Binding this site meant covering a largely helical surface where aromatic and aliphatic side chains lie among polar ones and a lysine, so a binder had to bury the greasy groups without stranding charges or hydrogen-bonding partners. The target was a DUF3227 domain-containing protein from a Candidatus Bathyarchaeota archaeon, and the binder was an antibody Fv. All structures and binding effects were computed, not measured.

Target sequence: MTETEELFNNILIEAIDEGLLILSESGREVVYFHLHNFYGLKKEDIPKNLVTFLNCIRKIFGSGAFVIEKSIIRTLYKKIGLEFSEKEEYDFIKCLDALKEHFRKGL

Starting Fv: VH: DVQLVESGGGLVQPGGSRKLSCAASGFTFSSYEMHWVRQAPEMGLEWVAYINDAGDVTYYGDTVKGRFTISRDNPKNTLFLQMTSLRSEDTAMYYCARFDYNLLDYIYGMDYWGQGTSVTVSS VL: NIMLTQSPSSLAVSAGERVTMSCKSTQSLDFSPLGKAFLAWYQQKPGQSPKLLIYWASTRYSGVPDRFTGSGSGTDFTLTINSVQPEDLAVYYCHQLRRPFTFGGGTKLEIK

The predicted pose of the binder on its target:
Amino acid sequence: MTETEELFNNILIEAIDEGLLILSESGREVVYFHLHNFYGLKKEDIPKNLVTFLNCIRKIFGSGAFVIEKSIIRTLYKKIGLEFSEKEEYDFIKCLDALKEHFRKGL
Amino acid sequence: DVQLVESGGGLVQPGGSRKLSCAASGFTFSSYEMHWVRQAPEMGLEWVAYINDAGDVTYYGDTVKGRFTISRDNPKNTLFLQMTSLRSEDTAMYYCARFDYNLLDYIYGMDYWGQGTSVTVSS
Amino acid sequence: NIMLTQSPSSLAVSAGERVTMSCKSTQSLDFSPLGKAFLAWYQQKPGQSPKLLIYWASTRYSGVPDRFTGSGSGTDFTLTINSVQPEDLAVYYCHQLRRPFTFGGGTKLEIK
Repeated sequence: MTETEELFNNILIEAIDEGLLILSESGREVVYFHLHNFYGLKKEDIPKNLVTFLNCIRKIFGSGAFVIEKSIIRTLYKKIGLEFSEKEEYDFIKCLDALKEHFRKGL
Repeated sequence: DVQLVESGGGLVQPGGSRKLSCAASGFTFSSYEMHWVRQAPEMGLEWVAYINDAGDVTYYGDTVKGRFTISRDNPKNTLFLQMTSLRSEDTAMYYCARFDYNLLDYIYGMDYWGQGTSVTVSS
Repeated sequence: NIMLTQSPSSLAVSAGERVTMSCKSTQSLDFSPLGKAFLAWYQQKPGQSPKLLIYWASTRYSGVPDRFTGSGSGTDFTLTINSVQPEDLAVYYCHQLRRPFTFGGGTKLEIK
């Protein structure tokens, strides 16, 4: 893993951690427990397993997962210095892939 | 309603192989985690294997790890347990069980079990 | 691995009596963010498959009579049947939901 990729992944972990706080600290811990206990996914490994992460939060929260996804995206936009639009619809995986590529190019 | 039906048991020689099936109906099978649990004659319950809803994450009990493989065919609503290198201590009734951790239901348990299929490992 | 020890291994009581059985784990089953514990109880009647009785240590599954009460936290858990009925003849198992999802050895309840 390159130094740039590791840096982006750390920023993404921070954005996930902060973005999950819309659930409260207790709700965030529920997500991390389920990821580890049922999917074997540690927080540190989420950036390499985004589809698994997404599937887990959608299983836990159903249609409510969209709010969580958008919260993470919003947080990540701010951390990498991009302007977030509340009116746009975002595809979680495509958006994060695009932001990773943007981050790689801007370095 | 919710129904789980195991099949594929029977008499097997030591070192042999056997594939168990669990046919699911009455619920959206692809939305649920599944387990295999076994019970040797006159003994307690022993957890055997876990598979997540998508089928891409599996866990095994220490006594079967490396010999058993859990899998699922979601379009066909079927759960499987491929058993190899069978031993006499694998003789048991094998149950499939449904599990769900959806917050709306808050049920953290195996709420539906099949009737079981018997496997006897004997020379 | 988390081990579960149930006691007693068996007991016999008269109908109408109160029964208490124990499940002890080698590690805490508490999930402090929710104030709950990852412990379930199952009832297995003779010749039948297990049935979910209690989850979250103290929450009765749908259709379970209120004479069944689960309690405890940390490493110590109890199933109580306040007025045992003849149909409660069964083996009772505790089960923990942290990987690798282990069961207790069971408590066999007989009715005199």

Binder residues carry H: or L: for the heavy or light chain, target residues have no prefix, and numbering is sequential along each chain. Each step mutated the baseline, the best design up to that point.

Step 1 introduced H:S31G in CDR-H1, where the serine backbone hydrogen-bonded to K59. The mutation was expected to leave binding about as it was. Glycine kept the bond, which needs no side chain. The baseline was retained.

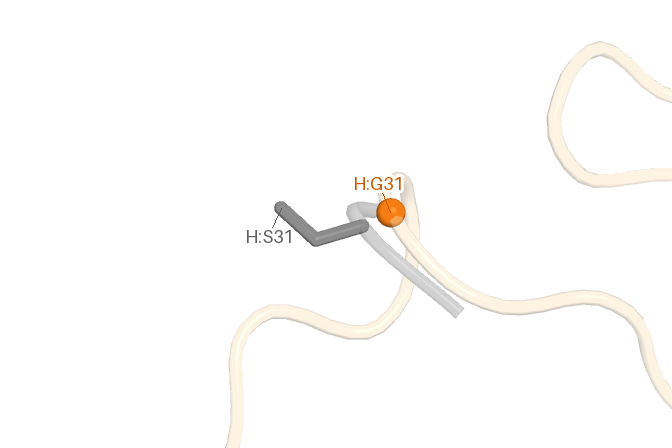
H:S31G, with the old side chain in gray and the new residue in orange; target residues, blue in close-ups, are too distant to be drawn here. Throughout, dashed lines are the polar contacts of just the one model drawn; the text follows the consensus of the predictions, so the two can differ.

Step 2 combined L:P33G+L:R99S. The CDR-L1 proline lay against S26 and E29 and bonded to S26 through its backbone, while the CDR-L3 arginine's backbone bonded to N37. The modelled complex seemed more loosely bound, and the pair was dropped. No reliable pose emerged. Exchanging proline for glycine may have slackened the loop, but the mutations were not tested separately.

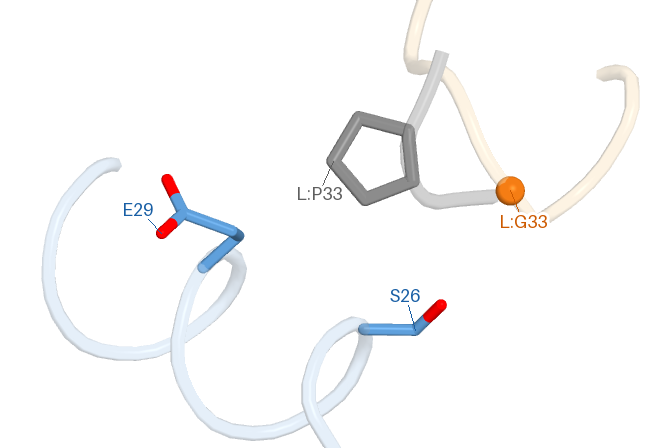
L:P33G near S26 and E29, with the variant laid onto the earlier design's pose.

Step 3 tested H:L103F+L:F101W. The CDR-H3 leucine rested on I60 and F61, and the CDR-L3 phenylalanine on F38. Predicted target engagement was reduced, and the baseline stood. The binder could not be placed with confidence, so contacts offered no explanation.

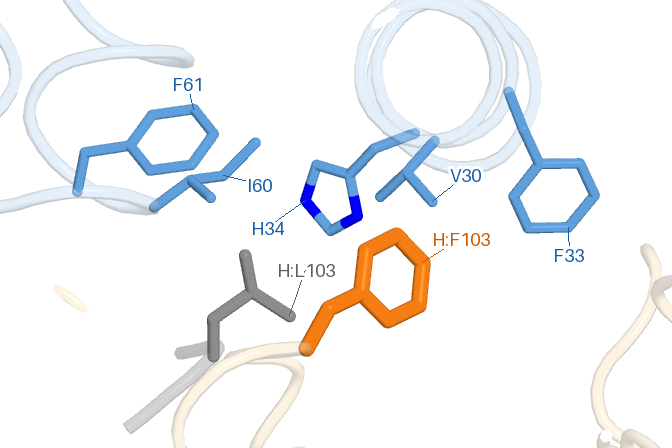
H:L103F with V30, F33, H34, I60 and F61.

Step 4 made H:E33Q+L:F38L. The CDR-H1 glutamate formed a salt bridge with K59, and the CDR-L1 phenylalanine packed against F33. Carrying both, the binder was predicted to attach more firmly, and this became the baseline. The glutamine only grazed Y39, the leucine still met F33, and H:L104 gained contact with F61. That salt bridge was apparently dispensable, perhaps because burying a carboxylate is costly, though neither mutation could be credited alone.

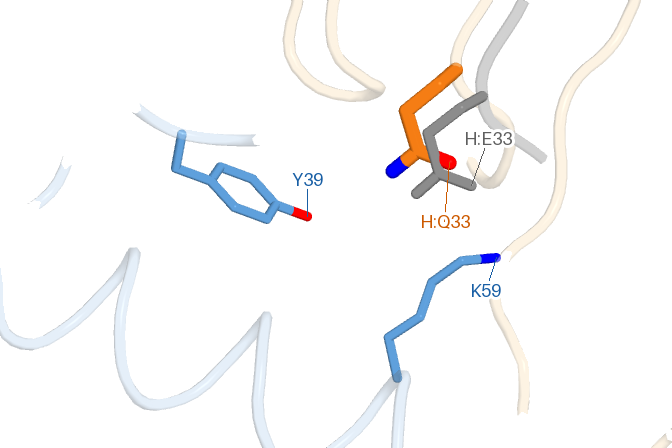
H:E33Q with Y39 and K59.

Step 5 placed H:Y59W in CDR-H2, where tyrosine hydrogen-bonded to the G40 backbone. Binding was expected to stay roughly the same, and the mutation was not kept. Tryptophan lay against G40 instead, possibly trading a bond for comparable packing. A bond that L:R99 made to the H36 backbone in the baseline also disappeared, without evident net cost.

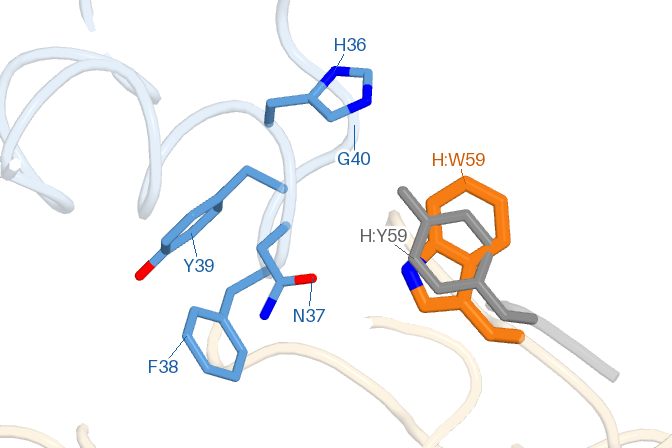
H:Y59W beside H36, N37, F38, Y39 and G40.

Step 6 paired H:S31D+L:L38F, altering the residue whose backbone bonded to K59 and restoring the original ring opposite F33. The predicted complex seemed far more loosely bound, and both were discarded. With no dependable pose, the loss could not be assigned to the added charge or the returning bulk.

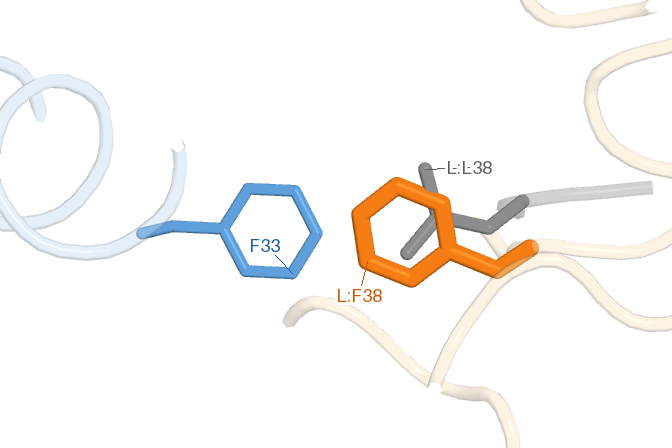
L:L38F opposite F33.

Step 7 applied H:D53V+H:N102T. The CDR-H2 aspartate hydrogen-bonded to Y39, while the CDR-H3 asparagine by then only brushed K59 and I60. Computed engagement fell below the baseline, which was retained. Valine made only glancing contact with Y39 and K59, and threonine remained peripheral. H:L103 replaced H:L104 against F61, and the L:R99 bond to H36 was lost. Removing a hydrogen-bond acceptor for Y39 plausibly contributed.

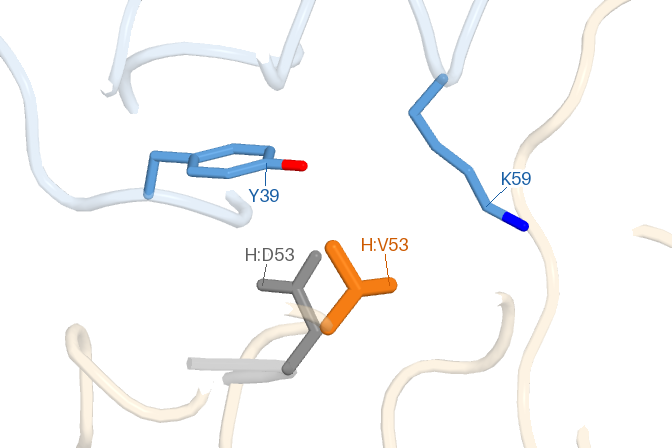
H:D53V with Y39 and K59.

Step 8 joined H:L103W+L:L97M. The heavy-chain leucine touched I60, and the CDR-L3 leucine bonded through its backbone to N37. This binder was predicted to attach less firmly and was set aside. Tryptophan reached V30 as well as I60, methionine preserved the backbone bond, and L:R99 again released H36. The contacts did not clearly account for the decline.

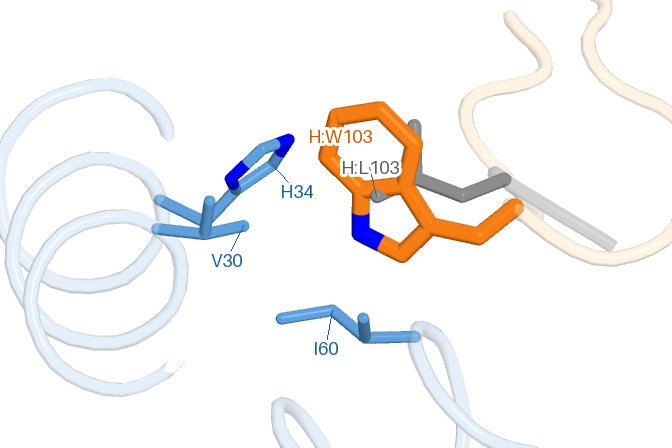
H:L103W among V30, H34 and I60.

Step 9 introduced L:F31Y in CDR-L1, where phenylalanine covered V30 and F33. The mutation was expected to weaken binding and was not adopted. Tyrosine kept that packing and added hydrogen bonds to the E29 and V30 backbone, while the L:R99 bond to H36 vanished. Helical backbone groups are usually already paired, so the new bonds may not have repaid the cost of taking a hydroxyl out of water.

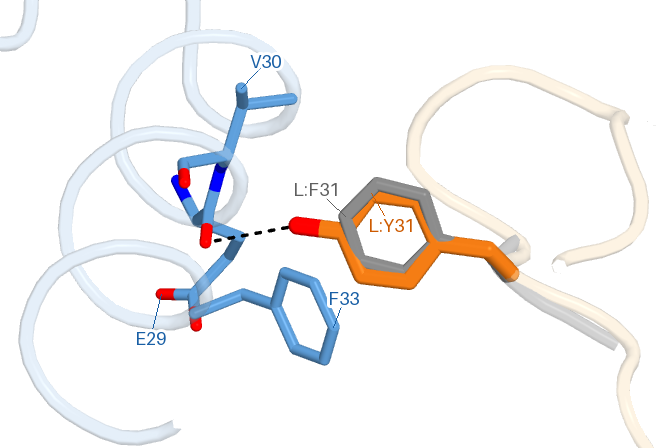
L:F31Y against E29, V30 and F33.

Step 10 tried H:S31E, again at the serine whose backbone bonded to K59. The modelled complex seemed more loosely bound, leaving the baseline in place. Glutamate kept the backbone bond but formed no salt bridge, and the L:R99 bond to H36 was absent. Taken with the glycine and aspartate variants, this suggested that the position tolerated small neutral residues better than acids.

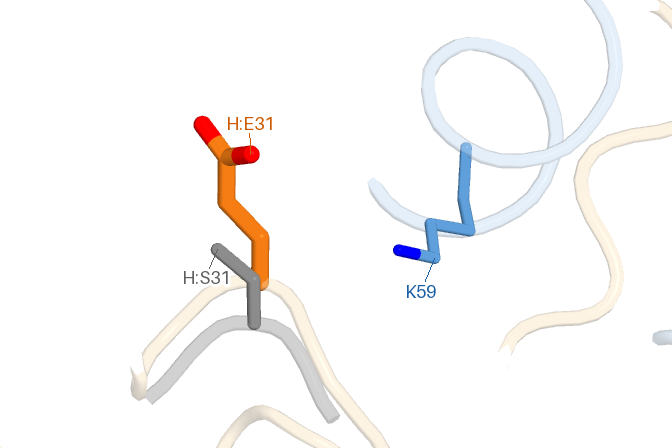
H:S31E near K59.

Step 11 combined H:Y50N+H:D100A. The CDR-H2 tyrosine packed on F38 and bonded to its backbone, and the CDR-H3 aspartate formed a salt bridge with K59. Predicted engagement dropped sharply, and the pair was rejected. No trustworthy pose was obtained. Either removal could have been responsible.

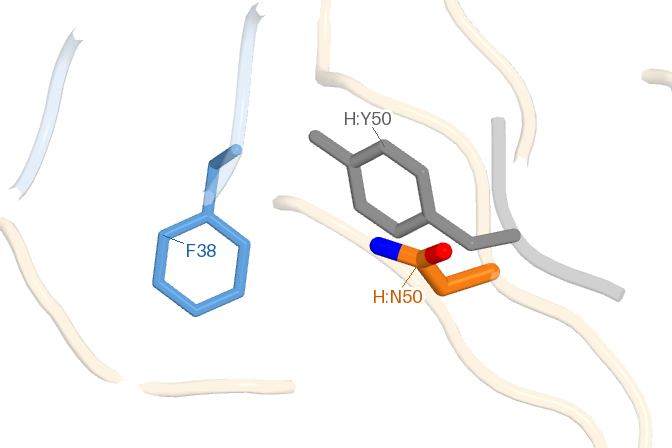
H:Y50N beside F38.

Step 12 tested H:Y50F+L:F31Y, changing the tyrosine that gripped F38 and the phenylalanine over V30 and F33. The binder was predicted to attach far less firmly, and neither mutation was kept. H:F50 still packed on F38 but could not bond to its backbone, while the light-chain changes matched step 9. Because L:F31Y alone had cost less, the H:Y50 hydroxyl probably mattered.

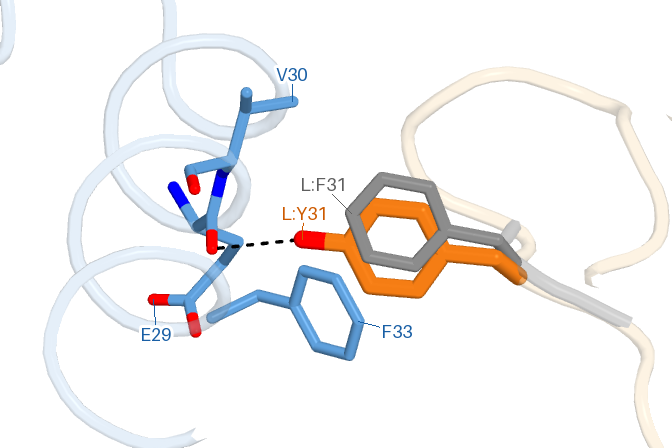
L:F31Y with E29, V30 and F33.

Step 13 made H:D53E, lengthening the acid that hydrogen-bonded to Y39. The mutation was expected to improve binding and entered the baseline. Glutamate retained that bond, packed against Y39 and formed a salt bridge with K59. Its extra methylene apparently let one carboxylate serve both partners, which aspartate had not done and valine could not do.

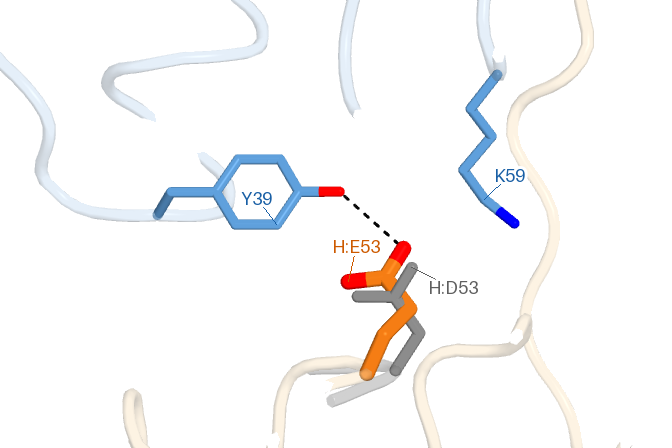
H:D53E with Y39 and K59.

Step 14 paired H:L104A+L:R99G. The CDR-H3 leucine leaned on F61, and the arginine's backbone bonded to N37. The computed complex seemed far more loosely bound, so the baseline held. The pose was too uncertain to interpret. Lost hydrophobic cover or a more flexible CDR-L3 could have contributed.

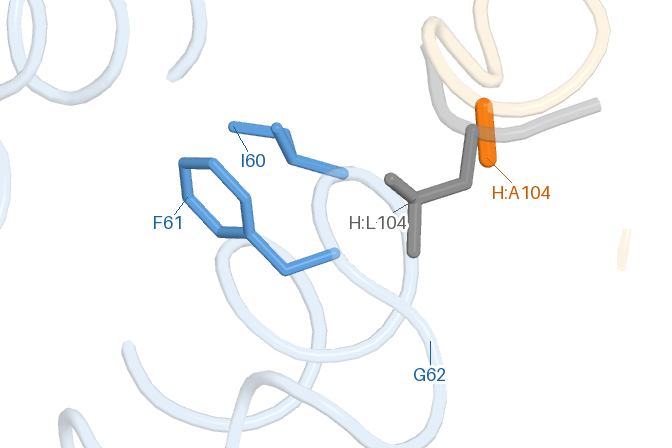
H:L104A near I60, F61 and G62.

Step 15 returned to H:L103F+L:F101W, with the leucine now touching I60 and the phenylalanine still on F38. Predicted engagement improved, and both mutations were carried forward. H:F103 spread across I60, F61 and G62 and made a backbone-to-backbone bond with K59, while H:L104 left F61. L:W101 remained on F38. The same pair had lost ground in step 3, so its benefit evidently depended on mutations adopted since then, although the share of each partner was unresolved.

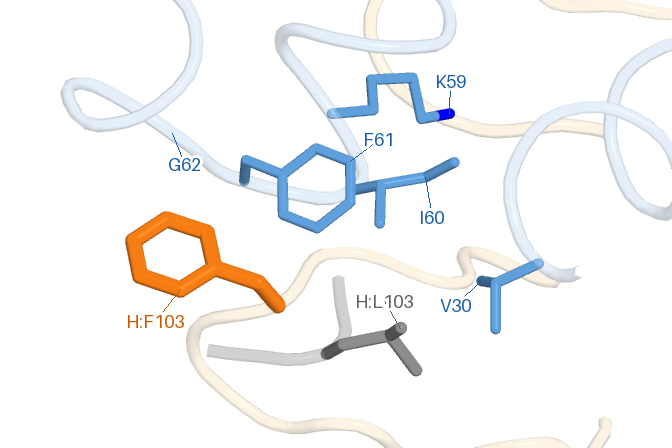
H:L103F with V30, K59, I60, F61 and G62.

Step 16 applied H:Y101H+H:F103M in CDR-H3. The tyrosine contacted H34, F38, Y39, K59 and I60 and hydrogen-bonded to Y39, while the phenylalanine covered I60 through G62 and bonded to K59. The binder was predicted to attach much less firmly, and the pair was discarded. Histidine reached only H34 and K59, and methionine only I60. An H:Q33 bond to Y39 and the H:E53 salt bridge were also lost, suggesting that one or both aromatic residues supported the surrounding polar network.

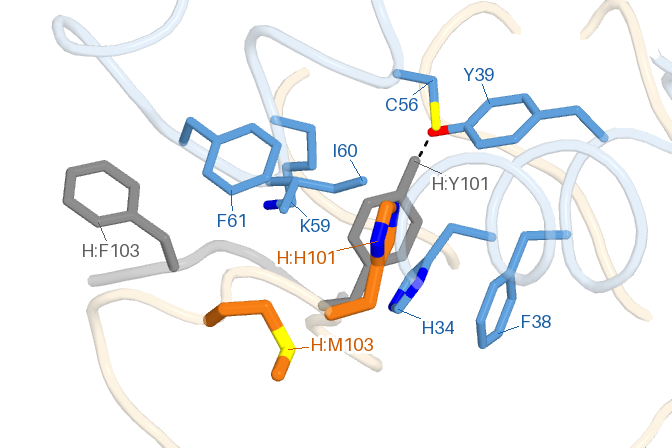
H:Y101H+H:F103M among H34, F38, Y39, C56, K59, I60 and F61.

The best design was that of step 15, carrying H:E33Q+H:D53E+H:L103F+L:F38L+L:F101W. It was predicted to bind far better than the starting Fv, with a confidently modelled interface.

Final Fv: VH: DVQLVESGGGLVQPGGSRKLSCAASGFTFSSYQMHWVRQAPEMGLEWVAYINEAGDVTYYGDTVKGRFTISRDNPKNTLFLQMTSLRSEDTAMYYCARFDYNFLDYIYGMDYWGQGTSVTVSS VL: NIMLTQSPSSLAVSAGERVTMSCKSTQSLDFSPLGKALLAWYQQKPGQSPKLLIYWASTRYSGVPDRFTGSGSGTDFTLTINSVQPEDLAVYYCHQLRRPWTFGGGTKLEIK

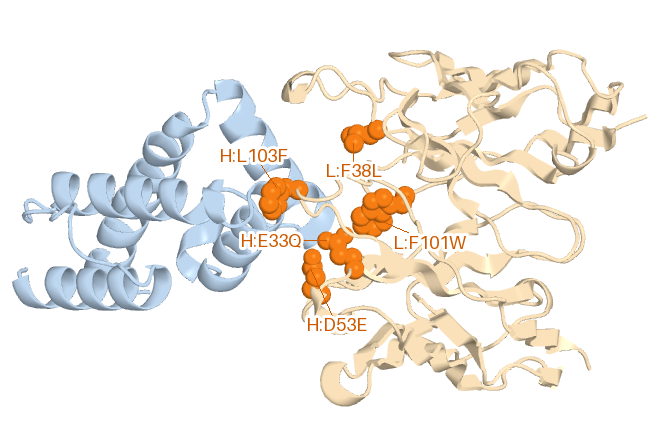
The final complex, with the target in pale blue, the binder in pale orange and side chains that differ from the start as orange spheres.

Overall, the predictions favored aromatic cover for F38 from H:Y50, H:F99, H:Y101 and L:W101, with the H:Y50 hydroxyl kept for the target backbone and H:Y101 spanning the middle of the site. Around Y39 and K59 they favored an acid long enough to reach both, H:E53, alongside neutral H:Q33. The nonpolar flanks were best matched by H:F103 over I60 to G62 and by L:F31, L:L34 and L:L38 over V30 and F33, while L:L97 and L:R99 held N37 through hydrogen bonds. Glycine at H:31 and tryptophan at H:59 were tolerated.

The predictions argued against acids at H:31, a hydroxyl at L:31 and loss of tyrosine at H:50. Less specifically, since these changes came in pairs, they disfavored shrinking L:P33, L:R99, H:Y101 or H:L104. Added hydrogen bonds did not guarantee a predicted gain, and larger aromatic residues paid off only in a suitable background.